The target is L-malyl-CoA/beta-methylmalyl-CoA lyase (citE1) from Haloarcula marismortui: MTRLCRTFQTAPAAIPNDNSAKFLVSGLTSKGFQAPDWLVPDIEDGTAPSMKDEAVDNIIEHIPDHADDFAGDILPRVEWAYDDANARERGIEQVTRLAEAVGEELDGFVFPKVGRLDDVRDAAGVIADAERDAGLPEGTLEMAIILETAPGRSDLREICQYATDSRLSGLVFGPVDYTAELGGRTLDGERPRWDGLLEALSNETSAADIVAIGGPFDQLFHERAGVTYYNAEGYADQVAYEATIGIDGSWSLHPKQTEQANRIHMPTVEEMERDLHKIESFNEAKREGTGAVVVDGQMVDEATYKNFANTVKTVRAIDETHPAQTEAYYDDDLLARARDVELIFG

The starting binder is a 125-residue nanobody: QVQLQESGGGLVQPGGSLRLSCAASGFTFSSYEMSWVRQAPGEGREWVSSISSSGGSTYYADSVKGRFTIARDNVKNTLYLLMDSLKSDDTAVYYCARGFTIYYKGTLYYGMDVWGQGTQVTVSS

This is the structural model for those sequences.
Amino acid sequence: MTRLCRTFQTAPAAIPNDNSAKFLVSGLTSKGFQAPDWLVPDIEDGTAPSMKDEAVDNIIEHIPDHADDFAGDILPRVEWAYDDANARERGIEQVTRLAEAVGEELDGFVFPKVGRLDDVRDAAGVIADAERDAGLPEGTLEMAIILETAPGRSDLREICQYATDSRLSGLVFGPVDYTAELGGRTLDGERPRWDGLLEALSNETSAADIVAIGGPFDQLFHERAGVTYYNAEGYADQVAYEATIGIDGSWSLHPKQTEQANRIHMPTVEEMERDLHKIESFNEAKREGTGAVVVDGQMVDEATYKNFANTVKTVRAIDETHPAQTEAYYDDDLLARARDVELIFG
Amino acid sequence: QVQLQESGGGLVQPGGSLRLSCAASGFTFSSYEMSWVRQAPGEGREWVSSISSSGGSTYYADSVKGRFTIARDNVKNTLYLLMDSLKSDDTAVYYCARGFTIYYKGTLYYGMDVWGQGTQVTVSS
């Protein structure tokens, strides 16, 4: 089954404000295209060190009030670091507390700053222990990790291979921490692009049939003549690039970014029409013993059919979780065809 | 569809008064900070005033303090700018803008993402 994650939206679980849960609740209550596929209540970098306990308290307090109405998945980001025993100890406590209090409402956890495969196995063990202690069935809680360390990058293939029979369902790129660990820097306004890493991430996660998620976009605003403009175009360009190289989802820092990324990761109307036509034409031919048919001058066989089927599977996954989005994005006839077409090969 | 529509501009004499309105639709107006920004002929945009989502906090550029008042009606989804003691330097197109904030790595960032079409204010003798 295709794992849906067009958007990985982090929301600080506590901020220094009279309403410390403001962004957490905003994420839980976003509607339409602002509703993320994965909401990530952020205890880690999104929450000040003095507020980590309040962040956990806010998650426990607010998740039960909203989880039934939230269509996507909820995966808090806990503290962790491969080279910091204190961060790991706090992360263990956070996973344990959250699984106990709200584990039935959560879908998993996100671990930042993971190291080599052994560190990833240790993180998975923390979840397994917390499930057992909370009385949850084994495998209830998924794991995603942030690939943002040199050792993690070195073990990328091994980590993805481990995912094929484990709770690890996604890898997320963290460019800021990765650049810092490698000693990278900005020269004359030029930021590292890490295109090669993103391509490797897409490749290795595809081989393991798990999701790849791009890193955050931190050039949030343009300033011109004392007025600050949201940098919608810059984010859209990054999300579009990620989509073109096969990255499954994008990191979002706000429902506005989530709306952009959700829309960009939708199969276009043109892609849907094209791929549905080829599938429907092949199915109608109902060929036996030949294995191929020509549609609009292109040979369609089992291998190429599967590419067209992926478009329909993606739309169906979005439609199952967020029918309001698909109904707003596609006309009624096109959506009905996507819902109804038989996928002979898949 | 998110929309902002300004009105109330016009021609006024120096020392006069004018009230601008901005009708908001397609979003939960009461959840957003709002701003007025103006653009004089041949110049860049200049921030004028902002108001918090509840209306409890207001902010003004030095050039308009004491003369302009920003207000909002969260029941009617309308933003206002009450302009008194108008000067020729206040001649500009006035834009209503929706603000939003992003909290990222300990910093609260503020910006504007939706703009109205503007309304012309001309102060001329």

The site combines a hydrophobic patch (target P12, I15, P16 and F23), a surface around L220, F221 and H254, and a strand running from V227 to Y230. The nanobody reaches all three mainly through its CDR3 loop.

All structures and outcomes here are computed, not measured, with effects judged by comparing predicted interfaces. Each variant is built from, and compared with, the best design so far, called the parent sequence.

## Variant 1: Y104R/D113W

By the model's reckoning, Y104R/D113W is a far weaker binder than the parent sequence, and it is dropped. In the parent's CDR3, Y104 rests against target D218 and L253, and D113 against target Y230. The variant cannot be placed reliably, so its contacts offer no explanation, and neither edit can be blamed alone.

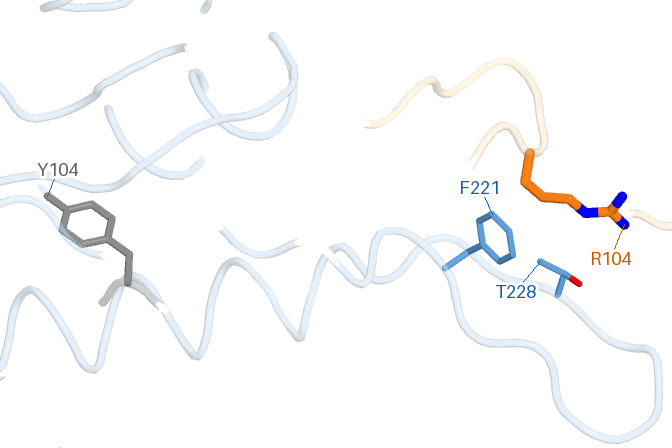
Y104R near target F221 and T228, with the old binder laid onto the new pose, the old side chain gray, the new one orange and target residues blue. The close-ups each come from a single predicted structure, whose polar contacts are dashed; a bond that most other predictions lack is treated as absent in the text.

## Variant 2: R45P/V75A/Y109L

The computed outcome for R45P/V75A/Y109L is slightly positive for binding, making it the new parent sequence. Framework R45 only grazes the target, whereas proline settles against target A225 and V227. In CDR3, L109 keeps the tyrosine's contact with target F221 but loses L220. Framework position 75 has no lasting contact either way. The proline's closer fit may help, but it is not tested alone.

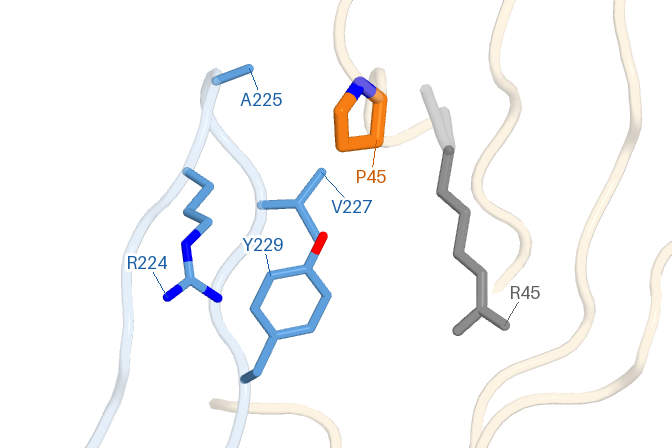
R45P beside target R224, A225, V227 and Y229.

## Variant 3: S53E/I102V/L109K

No effect on affinity is expected from S53E/I102V/L109K, so the parent sequence stays. In CDR2, E53 forms a salt bridge with target K22 where serine had no partner, and binder E33 joins in. V102 trades target F221 for L253, while K109 stays against F221. Binder Y110 gains a backbone hydrogen bond to target T228 as binder T101 loses one to target H254. The gains and losses may cancel.

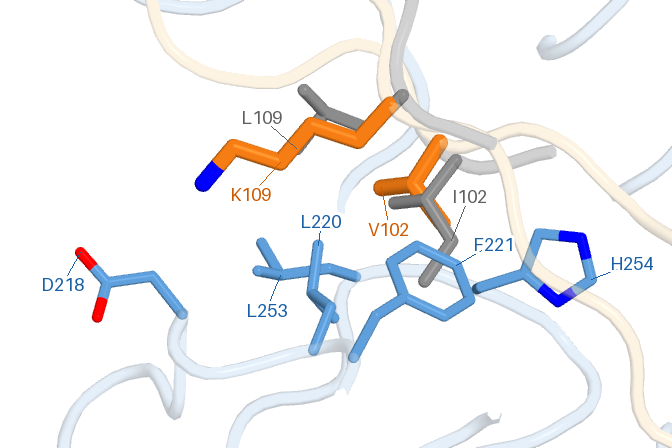
I102V/L109K among target L220, F221, L253 and H254.

## Variant 4: K105R/L108Y/L109K

In predicted binding, K105R/L108Y/L109K is neither a gain nor a loss, and these CDR3 edits are set aside. L108 lies against target F23, whereas tyrosine meets I15 and hydrogen bonds to the P16 backbone. Position 105 goes from no stable contact to skimming target V176, and K109 keeps F221. Binder T101 again loses its bond to target H254, possibly offsetting the new one.

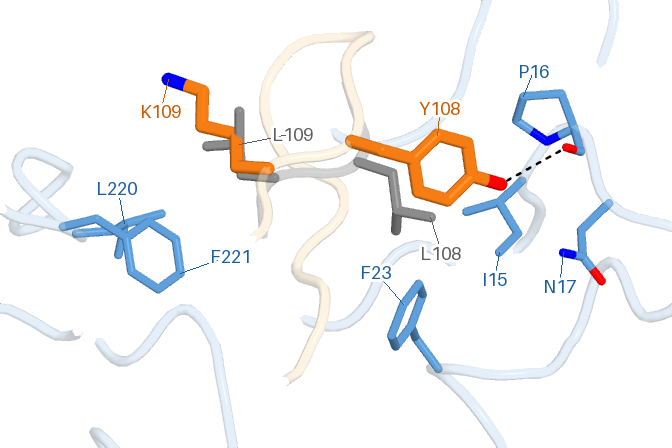
L108Y/L109K with target I15, P16, F23 and F221.

## Variant 5: S31R/I102V

The model rates S31R/I102V about as good a binder as the parent sequence, which is retained. Neither serine nor arginine at CDR1 position 31 holds on to the target here. The smaller V102 keeps target L220 and H254 but lets go of F221. Elsewhere, binder P45 picks up target R224, and binder D113 loses its salt bridge to target K256.

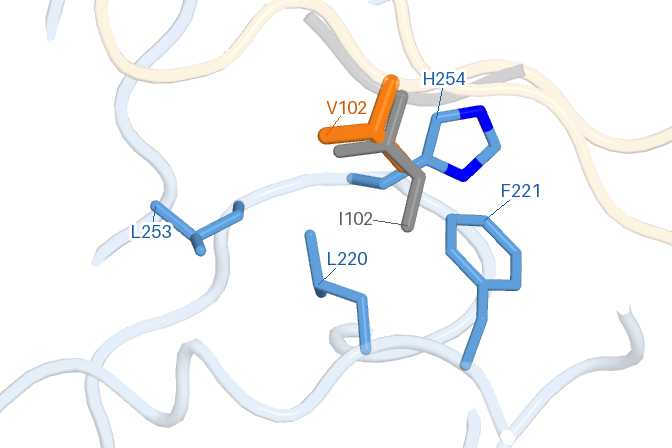
I102V beside target L220, F221 and H254.

## Variant 6: S53E/A75V/L108Y/L109R

Computed against the parent sequence, S53E/A75V/L108Y/L109R is positive for binding, and all four edits carry forward. E53 pairs with target K22, and Y108 exchanges target F23 for I15 and P16, bonding to the latter's backbone. R109 keeps target F221, V75 stays out of contact, and the bond from binder T101 is lost. S53E and L108Y each appeared in a neutral variant, so the benefit may depend on the combination.

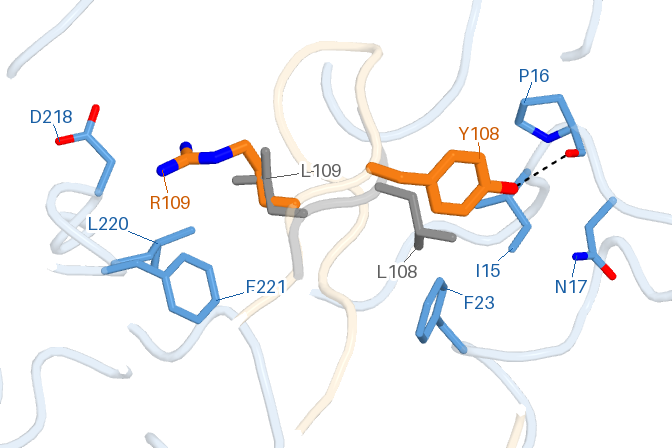
L108Y/L109R with target I15, P16, F23 and F221.

## Variant 7: K105S/R109L/M112V

The predicted effect of K105S/R109L/M112V on affinity is detrimental, and the edits are discarded. In this parent, K105 lies along target V176 and forms a salt bridge with D218, while the short, neutral serine merely brushes target D45. L109 still meets target F221, and V112 preserves methionine's backbone bonds to target T228 and Y230. Losing the long, charged side chain at 105 is a plausible cause, though it is not isolated.

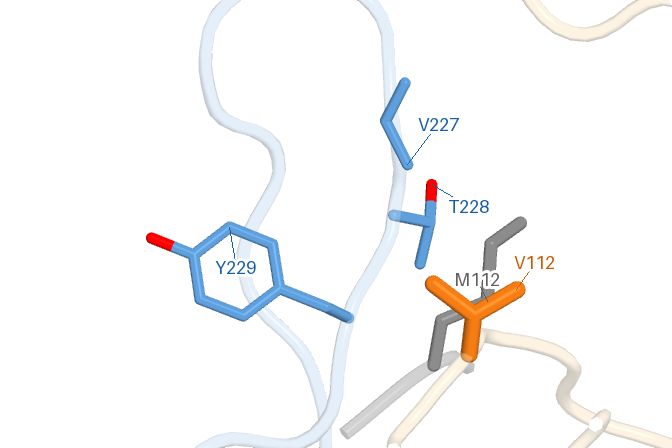
M112V alongside target V227, T228 and Y229.

## Variant 8: S31Q/P45R/S50Y/I102V

In modelled binding, S31Q/P45R/S50Y/I102V improves on the parent sequence and replaces it. The contacts do not explain why. Positions 31 and 50 (in CDR2) have no stable partner before or after, and V102 touches target L220 and H254 as isoleucine did. Restoring R45 loosens the contact with target A225 and V227, suggesting that the proline's fit is dispensable.

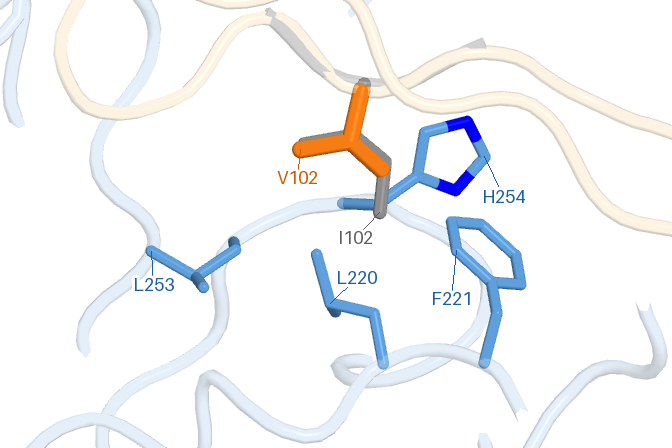
I102V near target L220, L253 and H254.

## Variant 9: G26R/Q31R

By the model's estimate, G26R/Q31R binds about as well as the parent sequence, so neither CDR1 edit is kept. Position 26 remains out of contact. Unlike glutamine, R31 hydrogen bonds to target S26 and T29. Binder R45 and K105 also gain contacts, with target Y229 and V176 respectively, but binder Y110 loses its backbone bond to target T228. New hydrogen bonds do not guarantee a better prediction.

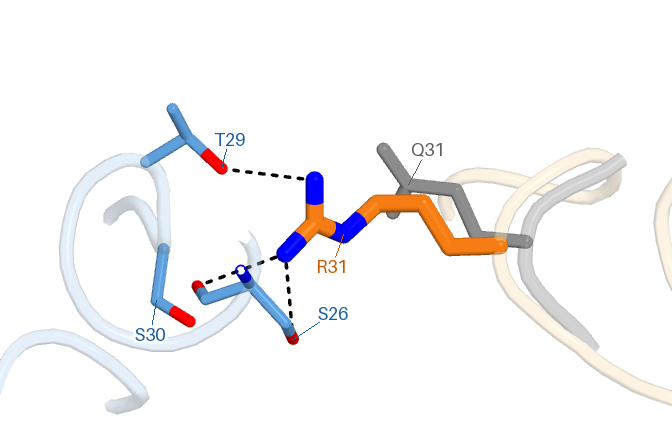
Q31R with target S26, T29 and S30.

## Variant 10: Q31R/Y32W/K105R/R109K/V114Y

For Q31R/Y32W/K105R/R109K/V114Y, the computed outcome is positive for binding, and this becomes the parent sequence. R31, long and rich in hydrogen bond donors, engages target S26, T29 and S30. Position 32 gives up a hydrogen bond to target Q34 and lays tryptophan's broad ring against H254 and K256. R105 keeps the salt bridge that lysine was making with target D45 and adds V176. K109 stays on target F221, and Y114 just reaches K256. Several of these edits may share the credit.

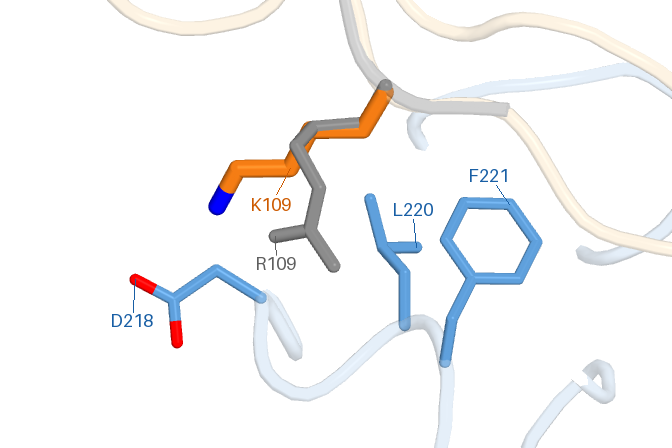
R109K beside target D218, L220 and F221.

## Variant 11: S30D/E53D/Y114V

The expected effect of S30D/E53D/Y114V on affinity is negligible, and the parent sequence stands. D53 still pairs with target K22, suggesting that charge matters more than length there. Binder position 30 has no lasting contact in either form, and V114 gives up only a glancing touch on target K256.

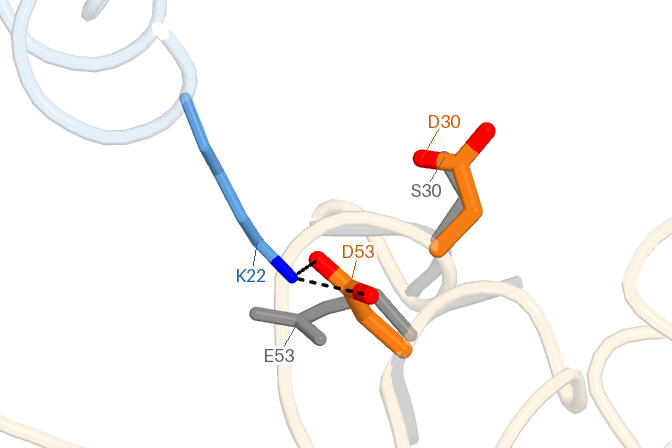
E53D/S30D shown with target K22.

## Variant 12: T107H/Y114V

In terms of predicted binding, T107H/Y114V is neither ahead of the parent sequence nor behind it, and is not adopted. Neither residue at CDR3 position 107 engages the target. Removing Y114's light contact with target K256 again appears to cost little.

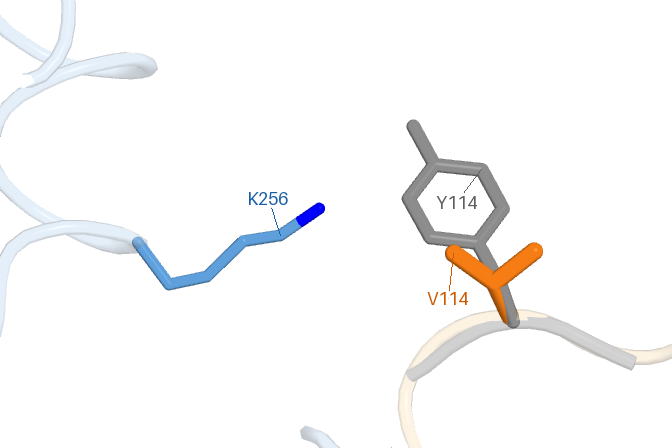
Y114V near target K256.

## Variant 13: R31T

The model makes R31T a weaker binder than the parent sequence, so arginine stays. Threonine, probably too short to reach, loses the hydrogen bonds to target S26, T29 and S30, and neighbouring binder W32 slips off target H254. This single edit isolates arginine's advantage in this parent. Its earlier neutral appearances suggest that its value depends on its surroundings, perhaps including W32.

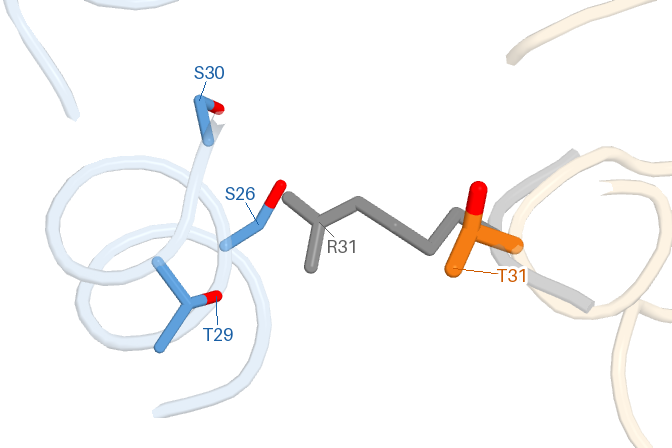
R31T with target S26, T29 and S30.

## Variant 14: W32E/Y103E

Computed against the parent sequence, W32E/Y103E is negative for binding and is rejected. E32 replaces ring packing with a salt bridge to target K256. Y103 covers target P12, I15, P16 and F23, whereas glutamate meets only P12 and G46 and sits near the like charge of D42. Binder R31 also loses its bonds to target S26 and S30. Lost aromatic packing and charge repulsion probably outweigh the new salt bridge, though the two edits cannot be separated.

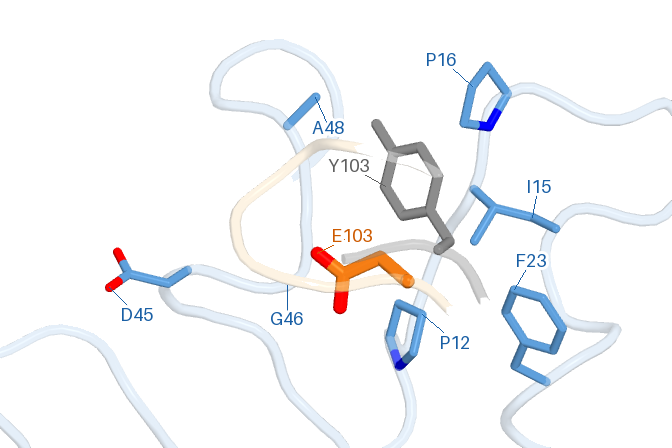
Y103E among target P12, I15, P16, F23 and G46.

## What the predictions favor

The best design is variant 10, predicted to bind far better than the starting nanobody: QVQLQESGGGLVQPGGSLRLSCAASGFTFSRWEMSWVRQAPGEGREWVSYISESGGSTYYADSVKGRFTIARDNVKNTLYLLMDSLKSDDTAVYYCARGFTVYYRGTYKYGMDYWGQGTQVTVSS

Its net edits are S31R/Y32W/S50Y/S53E/I102V/K105R/L108Y/Y109K/V114Y.

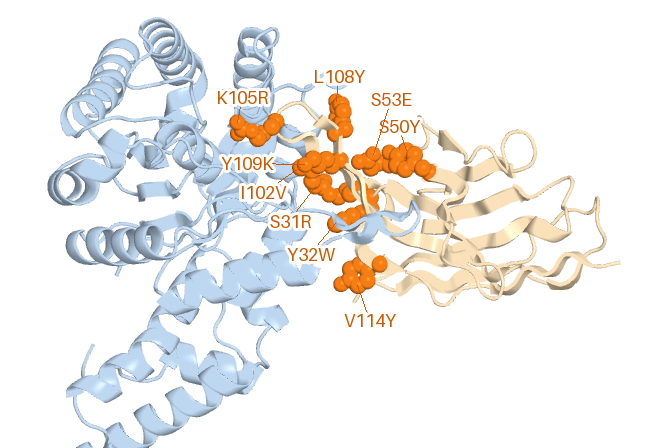
The final complex, with the target pale blue, the binder pale orange and side chains that differ from the start as orange spheres.

The predictions favor an aromatic-rich CDR3, with Y103 and Y108 on the hydrophobic patch around target P16, F100 against target F221, Y230 and H254, and Y104 against target D218 and L253. CDR1 adds W32 over target H254 and K256. Binder Y110 and M112 hold the target strand through backbone hydrogen bonds, with framework W115 packed alongside.

Around that core, they favor matched polar partners: arginine at 31 for target S26, T29 and S30, either acidic residue at 53 for target K22, a long basic side chain at 105 near target D45 and D218, and aspartate at 113 for target K256. Binder positions 102, 109 and 114 appear more tolerant.

The changes to avoid are shortening R31 to threonine and, on the evidence of combined edits, putting charges in place of the aromatics at 32, 103 or 104, serine at 105, or tryptophan at 113.